# Nanobody substitutions against a substrate-binding periplasmic protein

The target is a substrate-binding periplasmic protein from uncultured Cloacibacillus sp.

Target sequence: MKRFFAAIAAALTLFAAGGAEAAALRVGTDADFQPYEYYREGDGAFTGFDVELMEELAKLMGYDGVEFVEVSFHDLLGGLNEDKYDAAIAALIVTAERRHEADFSVPYAEDHTVTVTVTGRAAPVGKNMKTVTEKGTTHMVFAQQNYAQQGEIIVADNIKQAVDLIFAGKAGRAVTSKLSARYLIENVYDGRLVITSEDGVAQPLAIAVRKGNAELLDKINDALARYKESGAYDKLYAKYFGADK

Starting nanobody, numbered sequentially rather than by an antibody scheme: QVQLVESGGGLVQAGGSLRLSCAASGLIYSLYSMAWFRRAPGKEREFVAAIILFFGTTNYADSVKGRFTISRDHAKNTVSLQMNSLRPEDTAVYYCAAVHLESRDILTEEEEYDYWGQGTRVTVSA

Predicted structure:
Amino acid sequence: MKRFFAAIAAALTLFAAGGAEAAALRVGTDADFQPYEYYREGDGAFTGFDVELMEELAKLMGYDGVEFVEVSFHDLLGGLNEDKYDAAIAALIVTAERRHEADFSVPYAEDHTVTVTVTGRAAPVGKNMKTVTEKGTTHMVFAQQNYAQQGEIIVADNIKQAVDLIFAGKAGRAVTSKLSARYLIENVYDGRLVITSEDGVAQPLAIAVRKGNAELLDKINDALARYKESGAYDKLYAKYFGADK
Amino acid sequence: QVQLVESGGGLVQAGGSLRLSCAASGLIYSLYSMAWFRRAPGKEREFVAAIILFFGTTNYADSVKGRFTISRDHAKNTVSLQMNSLRPEDTAVYYCAAVHLESRDILTEEEEYDYWGQGTRVTVSA
Repeated sequence: MKRFFAAIAAALTLFAAGGAEAAALRVGTDADFQPYEYYREGDGAFTGFDVELMEELAKLMGYDGVEFVEVSFHDLLGGLNEDKYDAAIAALIVTAERRHEADFSVPYAEDHTVTVTVTGRAAPVGKNMKTVTEKGTTHMVFAQQNYAQQGEIIVADNIKQAVDLIFAGKAGRAVTSKLSARYLIENVYDGRLVITSEDGVAQPLAIAVRKGNAELLDKINDALARYKESGAYDKLYAKYFGADK
Repeated sequence: QVQLVESGGGLVQAGGSLRLSCAASGLIYSLYSMAWFRRAPGKEREFVAAIILFFGTTNYADSVKGRFTISRDHAKNTVSLQMNSLRPEDTAVYYCAAVHLESRDILTEEEEYDYWGQGTRVTVSA
């Protein structure tokens, strides 16, 4: 019978640097919103601004990495309450409605709603002008409020489908994220899309946790501050969105 | 414990300039919003300007727009207020304030700020 168990307990407290976690942080996301989270064409790597940000925050928080759990955007906040993951990141704009389902970090980015058309296409405005937007987004609400009188609002499942519809001539415009649109114009469509208008209201993006999980929320906020103060946040932001003006 | 210390107040003639500074300690700088408020003799304390330290997003009271500029310096943990084209009605004690950043817009009400400095006096003579 070994009596050394009592002598070991005092020594085991020395390796907890800031509450280090040996396991991976489980994070829900919807890998369908370039360039925030998506599968890169060519090698199929799961990547994006939100992916790299969350990986860096998890390291600062002492986790061994991130285990991403892919779910539909509609089910994302519900999955927190079902304990499918500990946090969620998916270009989530904080709204009063969403605060009823989750608690949110300090904002990690600001975005806007924009209207996008095909470059050089004639006569985008008319009585039967159709608008496409993304299901379940604040951009859909904006489109319904501002374009419903001009024609049908088509609800797409993702930005790729929305863009396909405007190239096919099935809609005259798409309504989506400013930061995503800028990335797509510069990196995917070689200027074949153009932003024609922008909503001036800044929309905060934040990381969601289960309501009441103040401990995890505090760790995320601390990691965000440390990441910003190191200068690494600004480098990551510039990598995906260019230097902030 | 959070401490805010203002400096840079003084006497200046109308049309002149002053630069106020607020040094912050005991807080995680990027997790805060900071603001300047002022109290003129016999008046209530009023909002002047605010900044979200993480993003650099600013807001100004209408009375100071175009004349005052709030700025941040992460390396020094300071917030500054550059005051140009000063008027006698800008005479006040100027207070630095701070509040933990929430997923919210810039806060303009004094009741929303948790930490306050002791103030620095600005006198603008005619």

All structures and binding outcomes here are computed predictions, not measurements.

## Round 1: Phe55 to Trp

Tryptophan in place of the binder's Phe55 gives a poorer predicted binder. In CDR2, Phe55 rests against the target's Pro107, Tyr108, Ala109 and Glu110, whereas the variant cannot be placed reliably. The larger indole ring may fit this surface badly. The starting design remains the current lead.

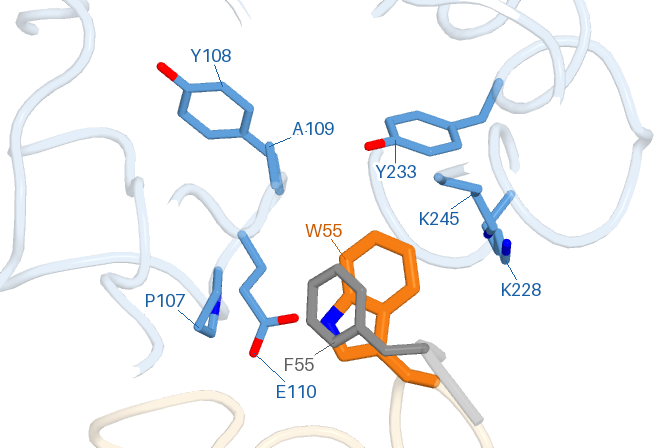
Tryptophan (orange) in place of Phe55 (gray), with target residues in blue, including Pro107 through Glu110. Each close-up shows one of several predicted models, with close polar atoms joined by dashes; the text follows the consensus of the predictions, so the two can differ.

## Round 2: Ser103 to Gly, Asp105 to Val, Asp114 to Ser

With glycine in place of Ser103, valine in place of Asp105 and serine in place of Asp114, all in CDR3, predicted binding is greatly improved. Ser103 touches target Val94 and hydrogen-bonds to target Arg99 and Ser105; glycine makes only a backbone-to-backbone bond with Ser105. Binder Asp105 has no stable partner, but valine packs against target Pro204, a plausible hydrophobic gain. Position 114 makes no lasting contact either way.

Elsewhere, binder Thr57 gains packing with target Glu110, while binder Ser30 loses packing with target Ala225 and Glu229. This round cannot apportion credit, and all three substitutions enter the current lead.

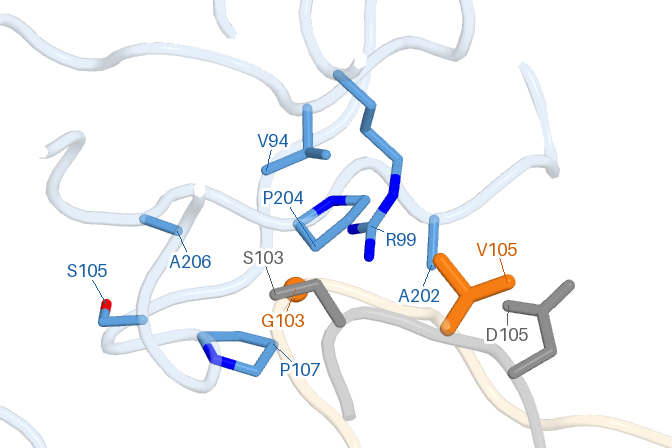
Glycine in place of Ser103 and valine in place of Asp105, with target Arg99, Ser105 and Pro204.

## Round 3: Ile52 to Asn, Phe54 to Glu, Phe55 to Trp

Asparagine in place of Ile52, glutamate in place of Phe54 and tryptophan in place of Phe55 are together predicted to be strongly deleterious. In the current lead's CDR2, Ile52 grazes target Glu110, and Phe54 lies against the target's helical Leu224, Lys228 and Tyr233. No dependable complex emerges. A charge in that largely nonpolar site probably compounds the cost of Trp55.

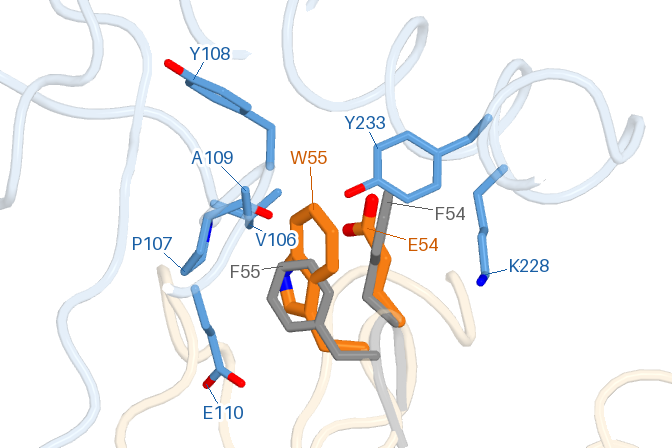
Binder substitutions Glu54 and Trp55, overlaid on the earlier pose, with target Tyr108, Lys228 and Tyr233.

## Round 4: Phe55 to Gly, Thr57 to Arg, Val105 to Ala

Glycine in place of Phe55, arginine in place of Thr57 and alanine in place of Val105 make a much poorer predicted binder, whose position on the target is uncertain. The substitutions remove the ring covering target Pro107 through Glu110, replace a hydrogen-bond partner of Glu110 and shorten the side chain meeting target Pro204. Any of these could contribute.

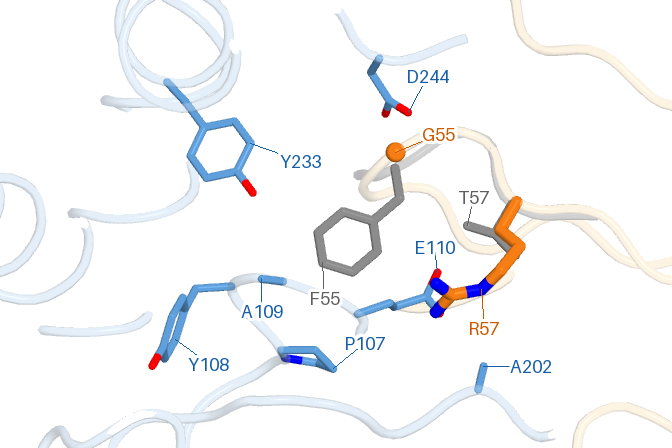
Binder substitutions Gly55 and Arg57, overlaid on the earlier pose, with target Pro107 through Glu110.

## Round 5: Ile28 to Asp, Ile52 to Thr, Phe54 to Tyr

With aspartate in place of Ile28, threonine in place of Ile52 and tyrosine in place of Phe54, predicted binding is sharply reduced. Binder Ile28, in CDR1, skims target Asp222, Ala225 and Glu229, and Ile52 is similarly peripheral. The variant has no reliable placement. Aspartate may be repelled by those acidic neighbours, or the tyrosine hydroxyl may not fit where Phe54 sits.

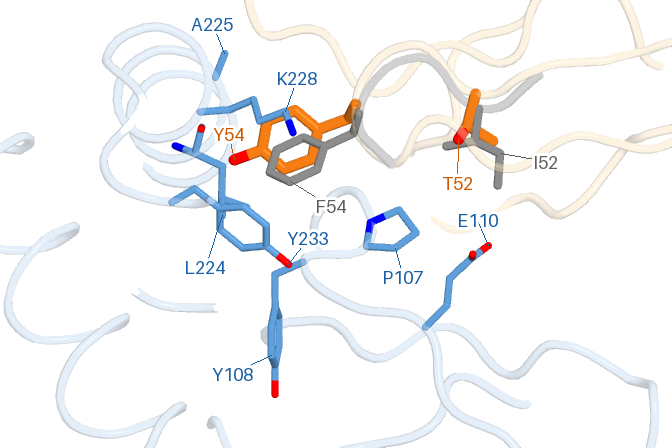
Binder substitutions Tyr54 and Thr52, superimposed on the earlier pose, with target Glu110, Leu224 and Tyr233.

## Round 6: Phe54 to Gly

Glycine in place of the binder's Phe54 is predicted to be strongly deleterious. Phe54 packs against target Leu224, Lys228 and Tyr233, and its backbone hydrogen-bonds to Lys228. Glycine could in principle keep that bond, yet no convincing complex is found, which suggests that the ring is an anchor.

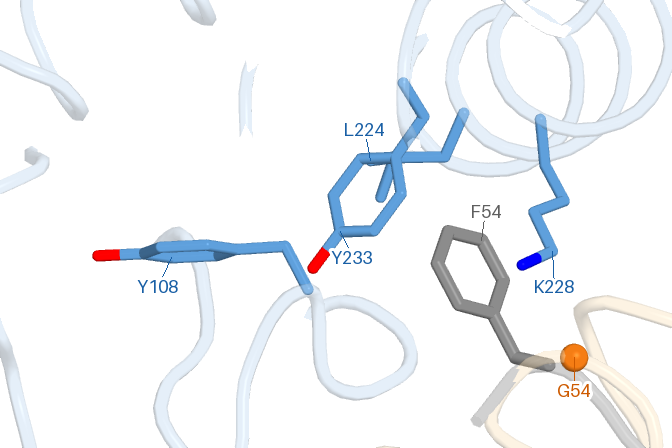
Glycine in place of Phe54, overlaid on the earlier pose, with target Leu224, Lys228 and Tyr233.

## Round 7: Glu102 to Phe

Phenylalanine in place of Glu102 yields a much poorer predicted binder. This CDR3 glutamate makes a backbone hydrogen bond to target Arg99, and the variant cannot be positioned with confidence. That contact alone does not explain the loss; an aromatic side chain might alter the loop's shape.

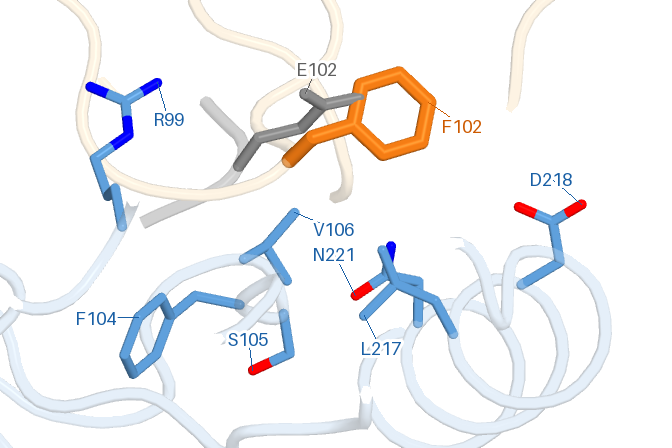
Phenylalanine in place of Glu102, with target Arg99, Phe104 and Val106.

## Round 8: Ser114 to Asp

With aspartate in place of the binder's Ser114, predicted binding is essentially unchanged. Neither residue engages the target consistently, so the gain in round 2 probably comes from position 103, position 105 or both. The current lead keeps serine.

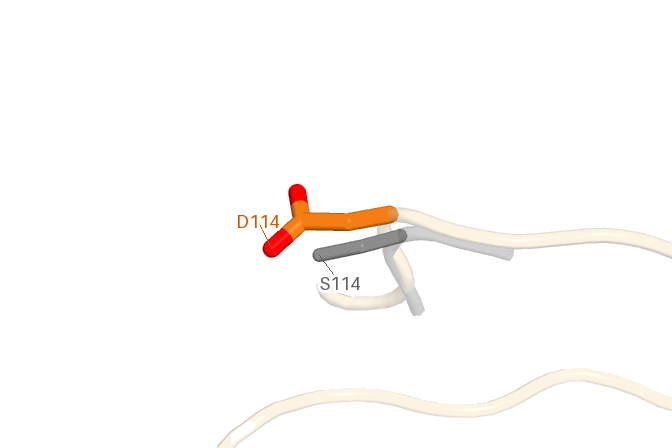
Aspartate in place of Ser114, with no target residue near enough to draw.

## Round 9: Ile52 to Gln, Phe55 to Tyr, Gly103 to Asp

Glutamine in place of Ile52, tyrosine in place of Phe55 and aspartate in place of Gly103 leave predicted binding greatly reduced, with no trustworthy pose. Aspartate adds a charge where the binder's backbone meets target Ser105, and tyrosine adds a hydroxyl near target Pro107 through Glu110. Either could disturb the fit, as could glutamine beside target Glu110.

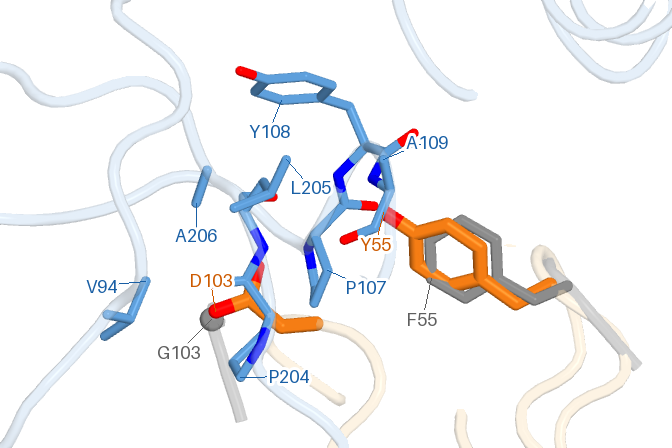
Binder substitutions Tyr55 and Asp103, laid onto the earlier pose, with target Val94, Pro107 and Tyr108.

## Round 10: Leu31 to Glu, Glu102 to Tyr, Gly103 to Thr

Combining glutamate in place of Leu31, tyrosine in place of Glu102 and threonine in place of Gly103 is predicted to be highly deleterious. Leu31 of CDR1 nestles against target Val106, Asn221 and Ala225, where burying a charge is probably costly. The other substitutions alter the segment bonded to target Arg99 and Ser105. The variant's pose is unresolved, and the effects cannot be separated.

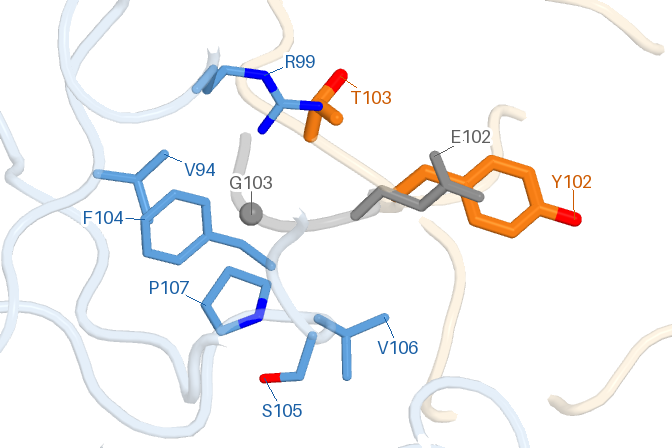
Binder substitutions Tyr102 and Thr103, overlaid on the earlier pose, with target Val94, Arg99 and Ser105.

## Round 11: Ile28 to Thr

Threonine in place of Ile28 makes a poorer predicted binder. Isoleucine brushes target Asp222, Ala225 and Glu229, and threonine only the last two. Binder Arg72 also ceases to lie near target Lys228, which should if anything relieve repulsion. The contacts do not explain this result, and the current lead keeps isoleucine.

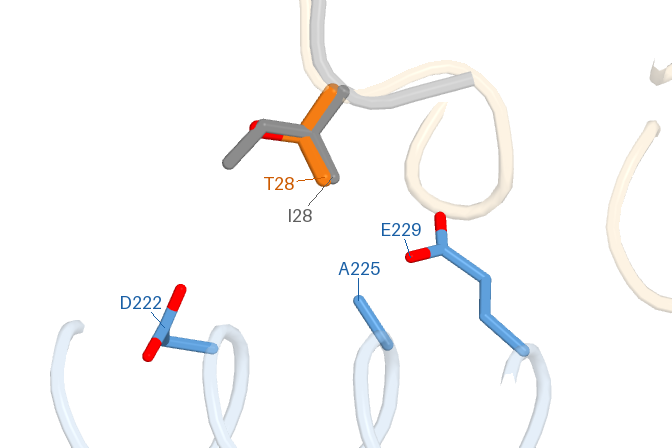
Threonine in place of Ile28, with target Asp222, Ala225 and Glu229.

## Round 12: Phe55 to Ile

With isoleucine in place of the binder's Phe55, predicted binding is improved. Isoleucine keeps the packing against target Pro107, Tyr108 and Ala109, gives up Glu110 and adds a backbone hydrogen bond to target Lys245. Binder Phe54 now reaches target Tyr108, while binder Glu102 loses its bond to target Arg99. A smaller hydrophobic side chain may let CDR2 settle more snugly in this design. Ile55 joins the current lead.

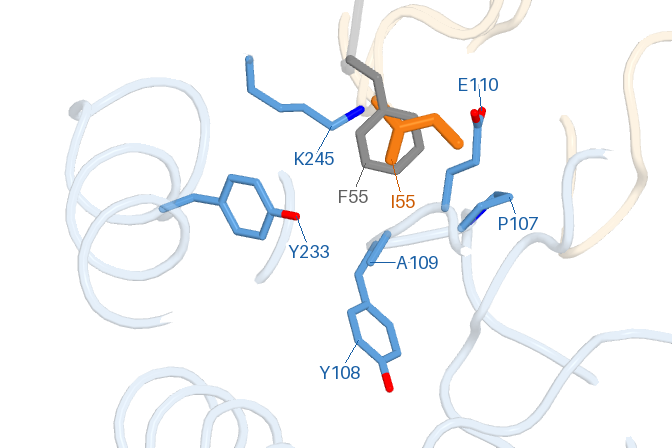
Isoleucine in place of Phe55, with target Pro107 through Glu110 and Lys245.

## Round 13: Ile28 to Thr, Tyr29 to Gly, Ile55 to Phe

Threonine in place of Ile28, glycine in place of Tyr29 and phenylalanine in place of Ile55 produce a much poorer predicted binder that lacks a reliable pose. Binder Ile28 and Tyr29 only graze target Ala225 and Glu229, respectively, and Phe55 reverses the previous substitution. Glycine may loosen CDR1, but its effect is not isolated.

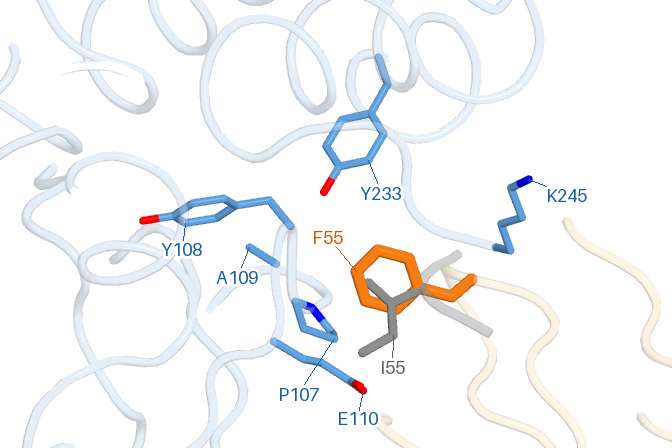
Phenylalanine in place of Ile55, with target Pro107 through Glu110 and Lys245.

## Round 14: Leu31 to Ile, Ile55 to Phe, His100 to Arg

With isoleucine in place of Leu31, phenylalanine in place of Ile55 and arginine in place of His100, predicted binding is greatly reduced. Binder Ile31 keeps leucine's partners, and Phe55 trades the bond to target Lys245 for packing against target Glu110. In CDR3, His100 scarcely reaches target Asn221, whereas arginine forms a salt bridge with target Asp218. These contacts do not account for so large a loss, and they show that a new salt bridge is no guarantee of improvement.

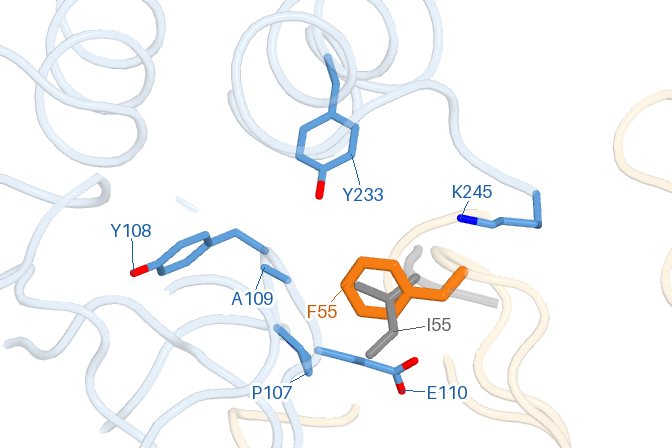
Phenylalanine in place of Ile55, with target Tyr108, Glu110 and Lys245.

## Round 15: Phe54 to Met, Ile55 to Tyr, Gly103 to Val

Methionine in place of Phe54, tyrosine in place of Ile55 and valine in place of Gly103 are jointly predicted to be strongly deleterious. No credible complex results. The binder loses its ring against target Tyr108, Leu224, Lys228 and Tyr233, and gains bulk beside target Pro107 and Ser105. Lost packing and crowding are both plausible causes.

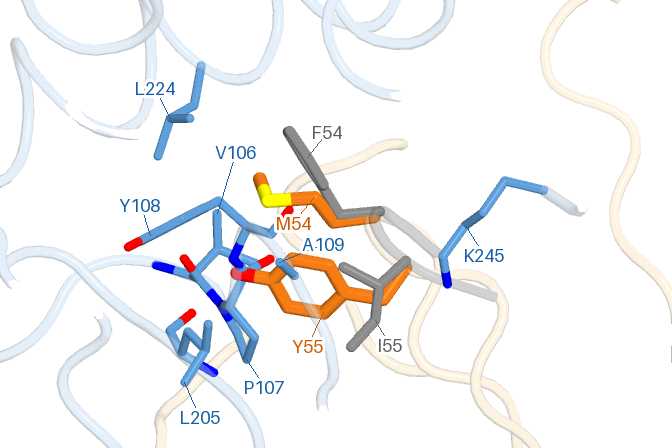
Binder substitutions Met54 and Tyr55, superimposed on the earlier pose, with target Pro107, Tyr108 and Leu224.

## Round 16: Ser30 to Trp

Tryptophan in place of Ser30 gives a better predicted binder. This CDR1 serine only skims the target's helical Ala225, Lys228 and Glu229. Tryptophan packs against the first two and hydrogen-bonds to Glu229, which also gains a bond from the binder's framework His74. The broad indole probably covers helix surface that serine cannot. Trp30 is carried forward.

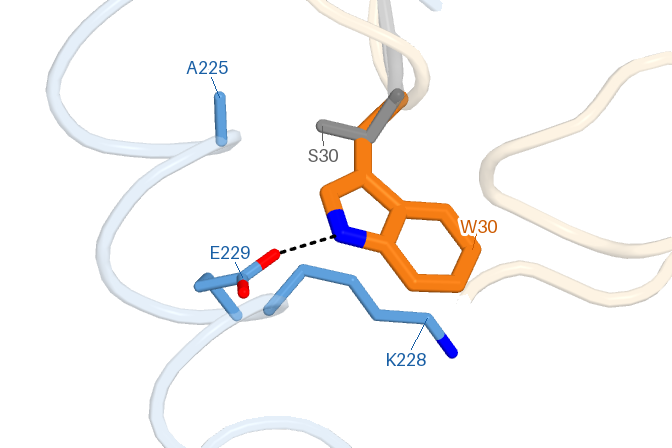
Tryptophan in place of Ser30, with target Ala225, Lys228 and Glu229.

## Round 17: Ile28 to Thr, Ile55 to Phe, Gly103 to Ser

Threonine in place of Ile28, phenylalanine in place of Ile55 and serine in place of Gly103 are together predicted to be beneficial. Position 28 still grazes target Ala225, and Phe55 regains target Glu110. Serine exchanges glycine's bond to target Ser105 for packing against target Val94 and Phe104, plus backbone and side-chain hydrogen bonding to target Arg99. Binder Phe54 loses target Tyr108, and binder Arg104 no longer presses against the like-charged Arg99.

Thr28 and Phe55 each fare worse than isoleucine in earlier single comparisons, so the rearrangement around Ser103 is a plausible source of the gain, though no variant isolates it. All three substitutions are kept.

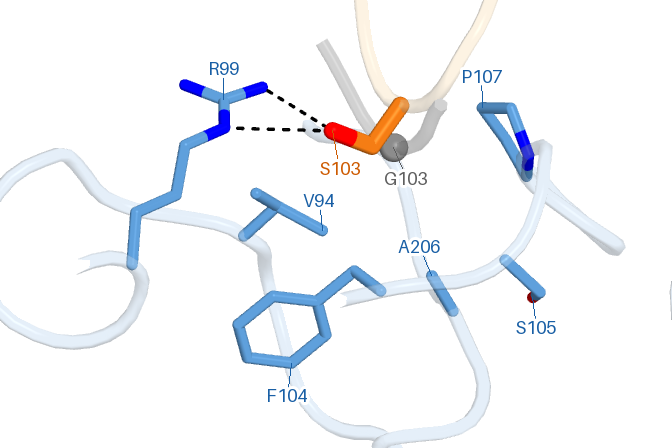
Serine in place of Gly103, with target Val94, Arg99, Phe104 and Ser105.

## The resulting design and the target's preferences

The best design overall comes from round 17 and is a far better predicted binder than the start, from which it differs by Thr28, Trp30, Val105 and Ser114.

Final sequence: QVQLVESGGGLVQAGGSLRLSCAASGLTYWLYSMAWFRRAPGKEREFVAAIILFFGTTNYADSVKGRFTISRDHAKNTVSLQMNSLRPEDTAVYYCAAVHLESRVILTEEEEYSYWGQGTRVTVSA

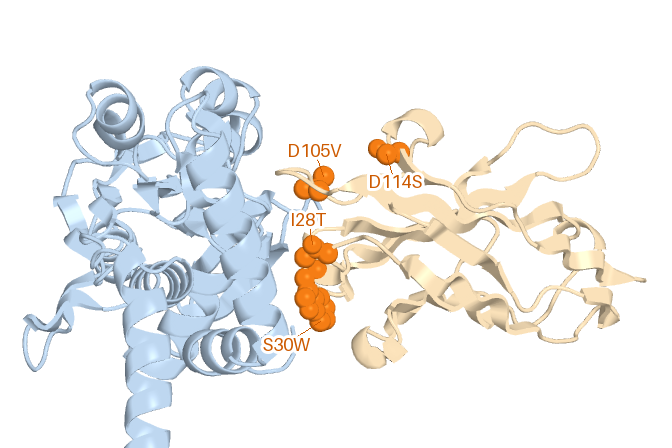
The whole final complex, with the target pale blue, the binder pale orange and side chains that differ from the start as orange spheres.

The predictions favor a hydrophobic centre in CDR2: phenylalanine at 54 against target Leu224, Lys228 and Tyr233, and isoleucine or phenylalanine at 55, depending on context, against target Pro107 through Ala109. Nearby, binder Thr57 hydrogen-bonds to target Glu110. In CDR1, they favor tryptophan at 30 along the target helix bearing Ala225 and Glu229, and leucine at 31 against target Val106. In CDR3, the preferred pattern is leucine at 101 against target Pro107, glutamate at 102, a small serine or glycine at 103, and nonpolar valine at 105 against target Ala202 and Pro204.

Single substitutions argue against glycine at binder position 54, tryptophan at 55 and phenylalanine at 102, and threonine at 28 is unfavorable alone despite its presence in the final design. Acidic residues at 28, 31, 54 or 103, tyrosine at 54 or 55, and branched residues at 103 also look best avoided, though that evidence comes only from combined substitutions.